The target is a transglycosylase SLT domain-containing protein from Burkholderiales: MLEAVAIDLAQRASVAEVRSSPGAAAQPAWYRPVTAQCLVEEAGRQRLELVKLLAVMKAEGGRVGMFSRNTDGSYDIGPMQVNTIHLPELAKLFNRSAGEVARLMAYDGCFNVAVGAWLLRKRTNEADGDFWYGIGRYHSKTPVHSTRYILRVHSVMQDIVKKSLADDAKARTVTYAGAAAPEQQGQ

The starting design is a 65-residue helical minibinder: MTDEEVLKKLKFFAKNPGFAKSVVDAMEEKLKKVAKKRPVTSKDRKEIFKEVLREVFGDPVDKFL

Computed backbone of the complex, before any changes:
Amino acid sequence: MLEAVAIDLAQRASVAEVRSSPGAAAQPAWYRPVTAQCLVEEAGRQRLELVKLLAVMKAEGGRVGMFSRNTDGSYDIGPMQVNTIHLPELAKLFNRSAGEVARLMAYDGCFNVAVGAWLLRKRTNEADGDFWYGIGRYHSKTPVHSTRYILRVHSVMQDIVKKSLADDAKARTVTYAGAAAPEQQGQ
Amino acid sequence: MTDEEVLKKLKFFAKNPGFAKSVVDAMEEKLKKVAKKRPVTSKDRKEIFKEVLREVFGDPVDKFL
Repeated sequence: MLEAVAIDLAQRASVAEVRSSPGAAAQPAWYRPVTAQCLVEEAGRQRLELVKLLAVMKAEGGRVGMFSRNTDGSYDIGPMQVNTIHLPELAKLFNRSAGEVARLMAYDGCFNVAVGAWLLRKRTNEADGDFWYGIGRYHSKTPVHSTRYILRVHSVMQDIVKKSLADDAKARTVTYAGAAAPEQQGQ
Repeated sequence: MTDEEVLKKLKFFAKNPGFAKSVVDAMEEKLKKVAKKRPVTSKDRKEIFKEVLREVFGDPVDKFL
């Protein structure tokens, strides 16, 4: 149901204007685009609905290789726009330097999604299992801004569902026409 | 945002405890400022609730308040 949308969103998140780092653009061994498969796998690992993970990624608008500077000097990195404030915790978790984790978050799209999904689970748990409250609190300490973000992600989620239903209807129409249903051809 | 879209979102979020809690957080922040000067009244709560919803949904939400 969501497969076509997940493929499309993974491709959009992997088309970066900065691309990979100039020197790493021809080094695919550590460079990875976001794929629909890793979105499905990481949503499953974190017990998140795929549509919610897709909605957050699309709402953030991040891309492989993307760095977005915040007013406090931190950066939001990659497809899920993971903040650099998490680097010390992630370095310990993955037994890697903060620099290596930052490179992976920037240029390994599926690693970035894994970290993003893990953070969504963490914020959901901190909010006593409430995903929506959790993502709002993660986004902003200012309650009105938190509430606006919840609305934005929910609106994006509704758009994803609407597109998925349209894609399914289009696929049924093509399949039905290809099956050459006699009653419709006689009309 | 159309009136139908606003109403649909209000209905969804009115039934969602995480959204309701986030709205209450925003109200409590504003009510705290009033409480520093005088006791909070029920009129204050109603006006602040409308203010928060306008800030979240925009002016079209007034039709549904």

The site is mostly helical, and its residues all have three-digit numbers, which distinguishes them from the binder's. Asp130, Trp132 and Tyr133 form one patch. Beside it runs a target helix presenting Pro143, Val144, Thr147, Arg148, Ile150, Leu151 and His154, a largely nonpolar surface broken by polar groups.

The binder's helix 2 supplies most of the contacts, from Gly18 at Asp130 to Glu29 at Pro143. Helix 1 reaches Leu151 and His154, the following loop meets Trp132, and helix 3 approaches Thr147, Arg148 and Leu151. All structures and binding outcomes here are computed rather than measured. Each trial edits the baseline, the best design up to that point.

Trial 1 combines F13H, K21M, S22I and D25Y, and predicted affinity declines sharply. In the baseline, Ser22 hydrogen-bonds to the target's Thr147 and Asp25 to Tyr133, which Lys21 also leans against. The variant cannot be placed reliably, so there are no new contacts to read. I suspect that bulkier side chains at 22 and 25 disrupt the polar pairings, though the four edits cannot be separated.

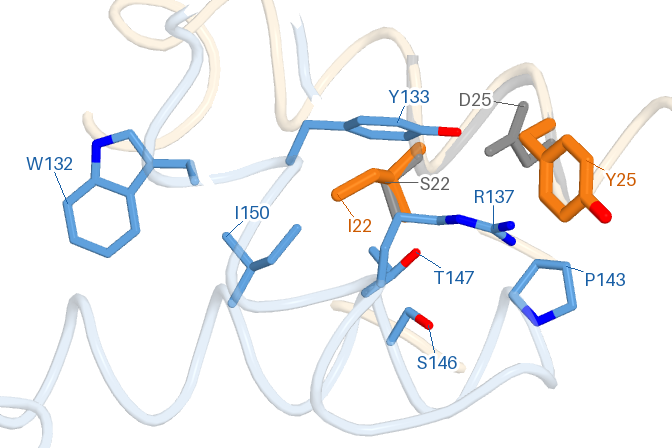
S22I and D25Y laid onto the earlier pose near Tyr133, Pro143 and Thr147, with old side chains gray, new ones orange and target residues blue. The close-ups each come from a single predicted structure, whose polar contacts are dashed; some don't hold up in repeat predictions, and the text doesn't count them.

With K9F, F12G, V23A and A26M in the sequence in trial 2, affinity is expected to be much lower. No dependable complex emerges. Glycine removes the ring that Phe12 rests on His154 and may loosen helix 1, while methionine needs more room where Ala26 meets Pro143 and Val144. Either could be responsible, and the starting design remains the baseline.

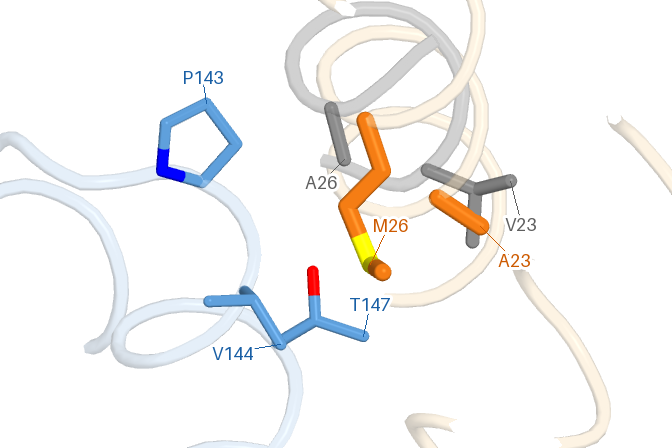
A26M and V23A beside the target's Pro143, Val144 and Thr147.

Once trial 3 introduces L10M, F13M, K21R and L31A, the modelled interaction strengthens. Arg21 lies against Tyr133 as lysine did, and its flat guanidinium group may suit an aromatic ring better. The other three positions make no consistent target contact before or after, so the source of the gain is unclear. All four edits are carried forward.

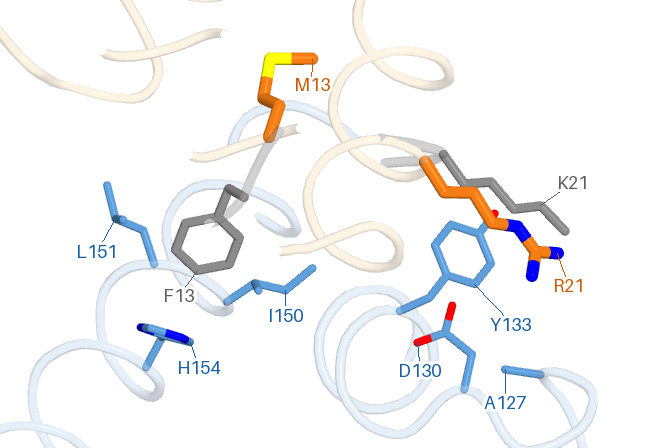
K21R and F13M with the target's Asp130, Tyr133, Leu151 and His154.

For trial 4, E55L with V56A, predicted binding goes steeply downward. Both sit in helix 3, where Glu55 has a backbone hydrogen bond with Arg148 and Val56 rests against Thr147. The variant has no trustworthy placement. Removing a negative charge near the arginine, or shrinking the cover over the threonine, could plausibly loosen this flank.

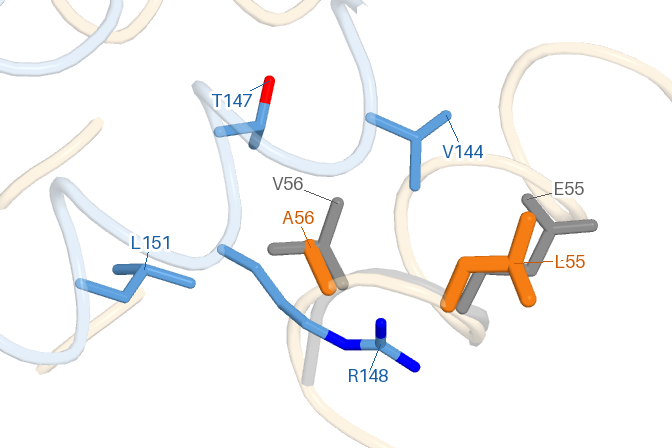
V56A and E55L near the target's Val144, Thr147 and Arg148.

My read of the prediction for trial 5, F12Y with E55M, is a large loss in affinity. Phe12 contacts Leu151 and His154 in this baseline, and tyrosine adds a hydroxyl that would need a partner. The charge at 55 disappears again too. With the variant's position unresolved, I cannot say which matters more.

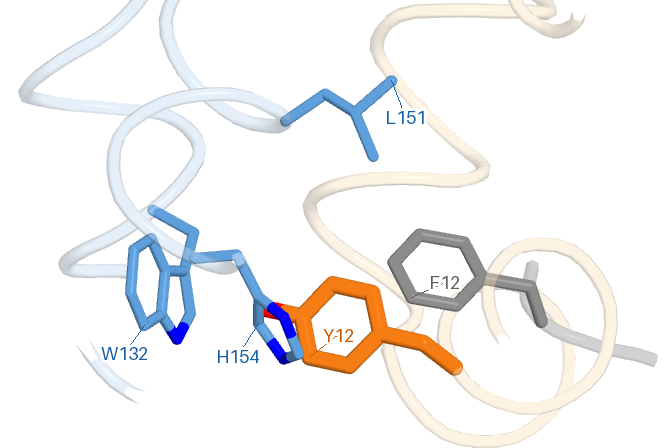
F12Y laid onto the earlier pose, with the target's Trp132, Leu151 and His154.

The G18S and V56I variant of trial 6 looks, as modelled, like a far worse binder than the baseline. Gly18 only grazes the target, whereas Ser18 hydrogen-bonds to Asp130 and contacts Trp132. Ile56 keeps Thr147 and adds Arg148, and Arg21 gains a salt bridge to Asp130. These contacts do not explain the loss, though strain from fitting larger residues is possible.

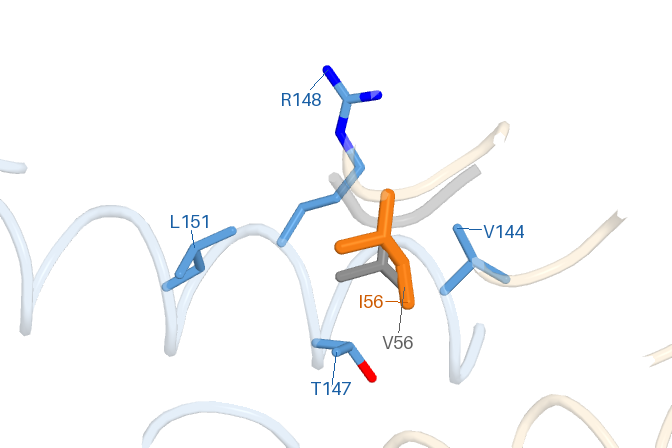
V56I among the target's Val144, Thr147, Arg148 and Leu151.

For F19I with D25S, trial 7, computed affinity declines. Phe19 spans Thr147, Ile150 and Leu151, and isoleucine exchanges the Thr147 contact for His154. Ser25, apparently too short, loses the hydrogen bond to Tyr133 and only brushes that ring and Pro143. The Arg21 salt bridge to Asp130 appears again, and Val56 reaches Val144 and Leu151, but these additions do not compensate.

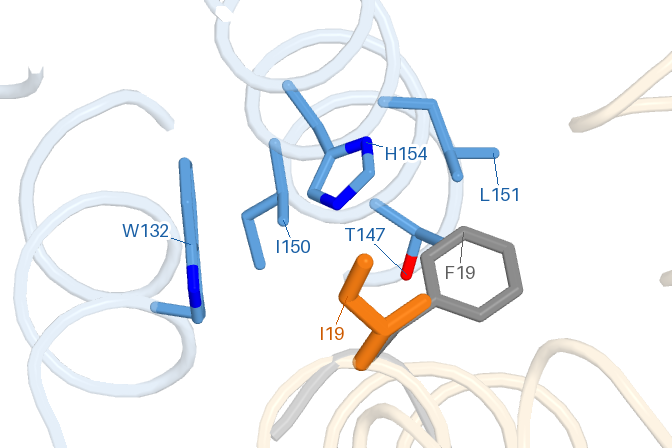
F19I facing the target's Thr147, Ile150, Leu151 and His154.

With V56I and F57L in place in trial 8, affinity is predicted to be lower. Ile56 meets Thr147 as valine does, but Leu57 scarcely reaches Leu151, against which Phe57 sits. Losing that hydrophobic cover seems the likeliest cost, despite a new contact between Phe12 and Ile150.

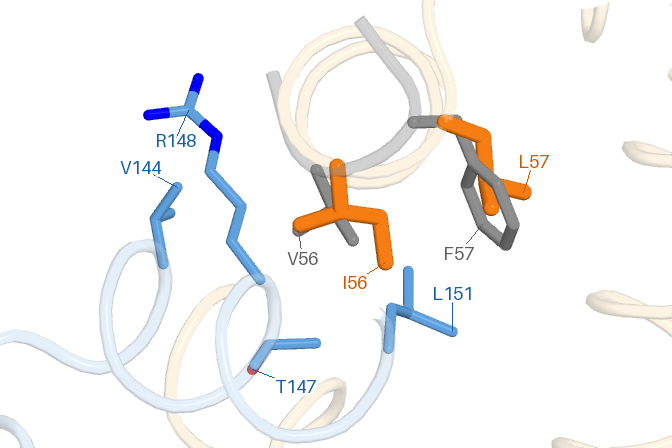
V56I and F57L beside the target's Thr147, Arg148 and Leu151.

When trial 9 brings in F12L, A26H, V56Y and G58D, the predicted interaction weakens greatly. The binder finds no convincing position. Rings replace the compact side chains of Ala26, against Pro143 and Val144, and Val56, against Thr147, so crowding along the target helix is a reasonable guess.

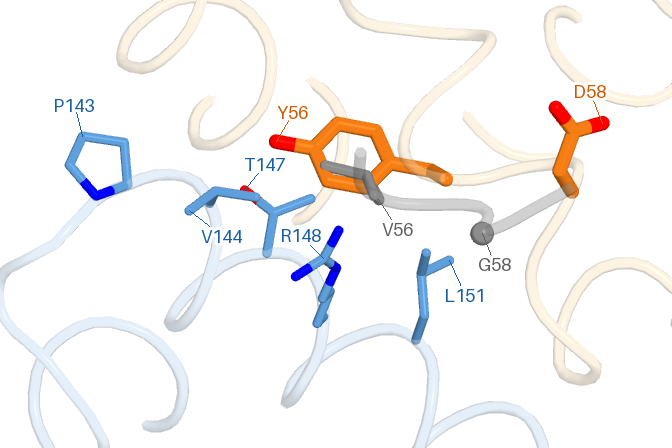
V56Y and G58D near the target's Val144, Thr147 and Arg148.

Trial 10 pairs A26L with F57R, and the computed direction for binding is sharply downward. Again the complex is too uncertain to inspect. Leucine may overfill the space at Pro143 and Val144, while arginine puts a charge where Phe57 offers Leu151 a nonpolar face.

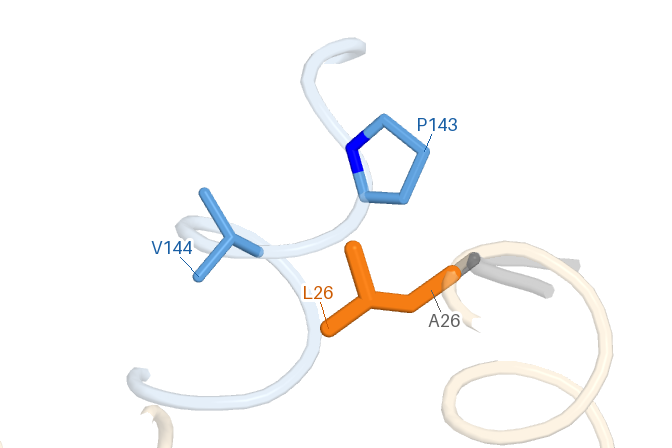
A26L next to the target's Pro143 and Val144.

I read trial 11, R21Y with G58Q, as a large loss in predicted affinity. Tyr21 still lies against Tyr133, and Gln58 reaches Arg148 from a loop position that had no regular contact, so the contacts offer no explanation. Losing a positive charge near Asp130, or glycine's backbone freedom after helix 3, might matter. The baseline still comes from trial 3.

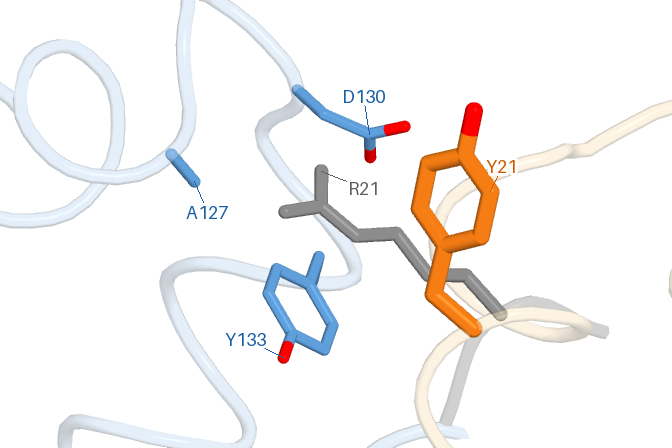
R21Y with the target's Ala127, Asp130 and Tyr133.

In trial 12, the V24A and K43E variant is modelled as a far better binder than the baseline. Neither position 24 in helix 2 nor position 43 in helix 3 consistently touches the target, before or after. The effect is presumably indirect: alanine favors a helix more than valine does, and the charge reversal could alter the binder's internal electrostatics. Both edits join the baseline, and neither can take the credit alone.

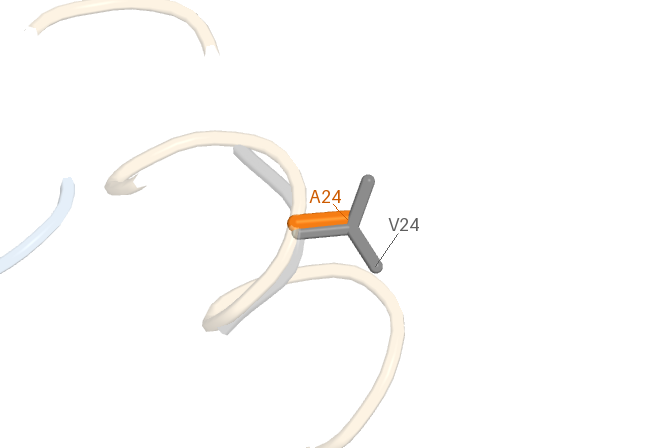
V24A in the binder, with no target residue close enough to be drawn.

For trial 13, with F12H, D25E, A26P and E55D, predicted affinity falls a long way. No reliable arrangement is found. Proline lacks the amide hydrogen a helix needs and probably distorts helix 2 at Pro143. The acidic swaps preserve charge but change reach, where Asp25 bonds to Tyr133 and Glu55 now contacts Val144 as well as Arg148.

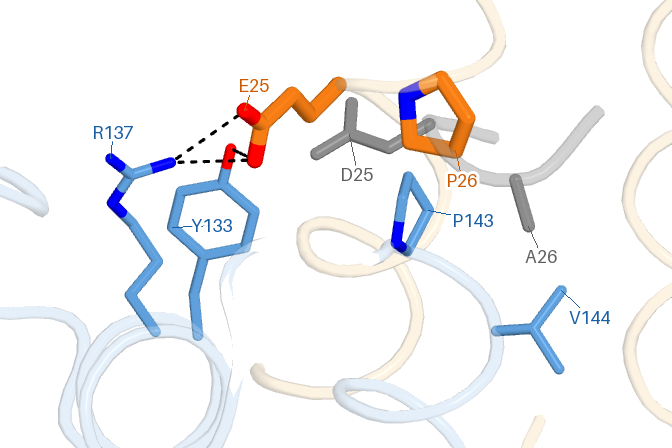
D25E and A26P near the target's Tyr133, Pro143 and Val144.

Once F12M and P60K are in the sequence in trial 14, affinity is expected to be higher. Met12 keeps phenylalanine's contact with His154 and extends to Gln158, although Lys9 no longer rests on Leu151. A flexible side chain may follow this end of the site better than a ring. Position 60, in helix 4, has no persistent target contact either way but could contribute through the fold. Both edits are kept.

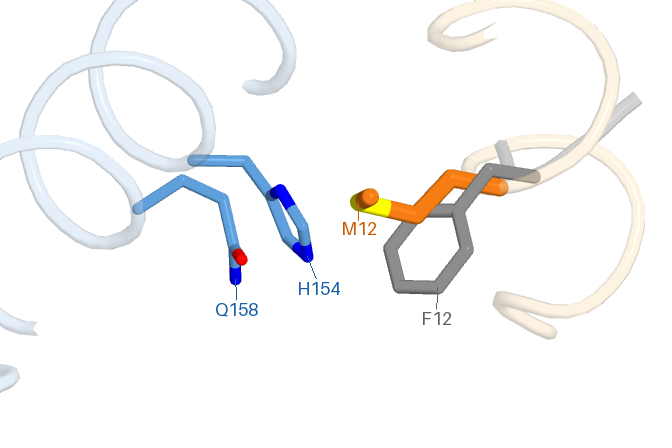
F12M beside the target's His154 and Gln158.

With M13N and E55Y introduced in trial 15, the modelled interaction weakens severely. In this baseline Met13 lies against Leu151 and His154, while Glu55 engages Val144 and Arg148. Neither replacement holds a target contact. The binder shifts, Met12 leaves Gln158, and Ser22 leaves Tyr133, which suggests that the flanking helices help keep the center in register.

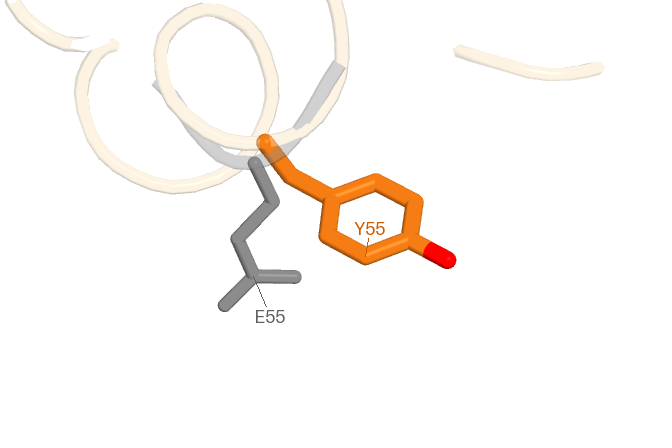
E55Y with the old binder laid onto the new pose, and no target residue close enough to be drawn.

For N16W with F19D, trial 16, the binding prediction points far downward. Asn16 normally meets Trp132, and Phe19 covers Thr147 and Ile150, but the variant cannot be positioned with any assurance. Burying a carboxylate against that mostly nonpolar patch should be costly, and tryptophan may also be too large for the loop position.

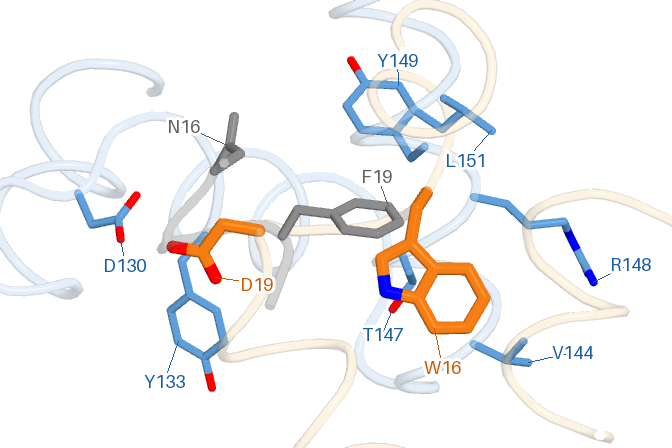
F19D and N16W laid onto the earlier pose, with the target's Asp130, Tyr133, Thr147 and Leu151.

My read on trial 17, M13A with S22A, is a large drop in computed affinity. Ala13 gives up His154 and only skims Leu151. Ala22 still touches Thr147 and keeps the backbone hydrogen bond, but loses serine's side-chain bonds to that residue and its contact with Tyr133. Hydrogen bonds from Lys9 to Ser155 and from the Gly18 backbone to Asp130 also vanish, so the two truncations together seem to loosen the wider interface.

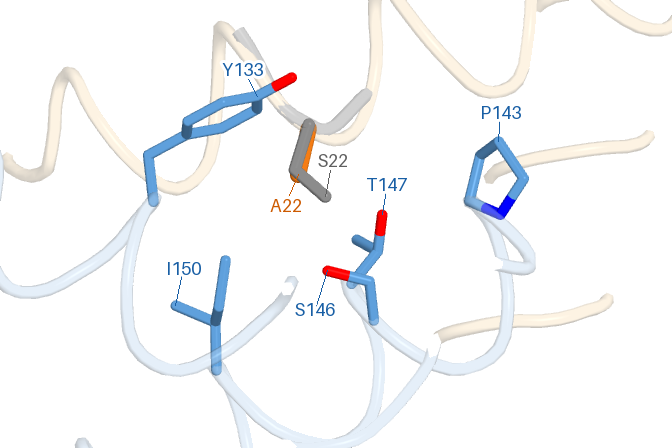
S22A among the target's Tyr133, Ser146, Thr147 and Ile150.

The best design overall is that of trial 14, carrying L10M, F12M, F13M, K21R, V24A, L31A, K43E and P60K. It is predicted to bind far better than the start, and its interface is modelled with confidence.

Its sequence is: MTDEEVLKKMKMMAKNPGFARSVADAMEEKAKKVAKKRPVTSEDRKEIFKEVLREVFGDKVDKFL

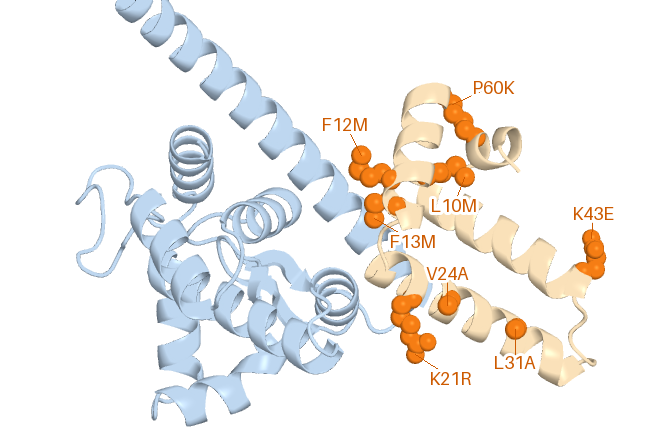
The whole final complex, with the target pale blue, the binder pale orange and side chains that differ from the start as orange spheres.

Because every trial changes several residues, the preferences of single positions are inferences. At the center, the predictions favor a closely fitted helix 2: glycine at 18 beside Asp130, phenylalanine at 19 over Thr147 and Ile150, and arginine at 21 against Tyr133. They favor a small hydroxyl at 22 to bond with Thr147, aspartate at 25 to bond with Tyr133, and alanine at 26, which meets Pro143 alongside Glu29.

On one flank, the predictions favor flexible nonpolar methionines at 12 and 13 along Leu151, His154 and Gln158, with Lys9 bonding to Ser155 and Asn16 against Trp132. On the other, they favor glutamate at 55 near Arg148, compact valine at 56 on Thr147, and an aromatic ring at 57 over Leu151.

They disfavor designs that enlarge 18 or 26, resize 56, put a charge at 19 or 57, shorten 13, or replace Ser22, Asp25 or Glu55. Extra contacts alone are a poor guide to predicted affinity. Every improvement leaves the central hydrogen-bonding residues intact and includes edits away from the interface, so the supporting helices deserve attention too.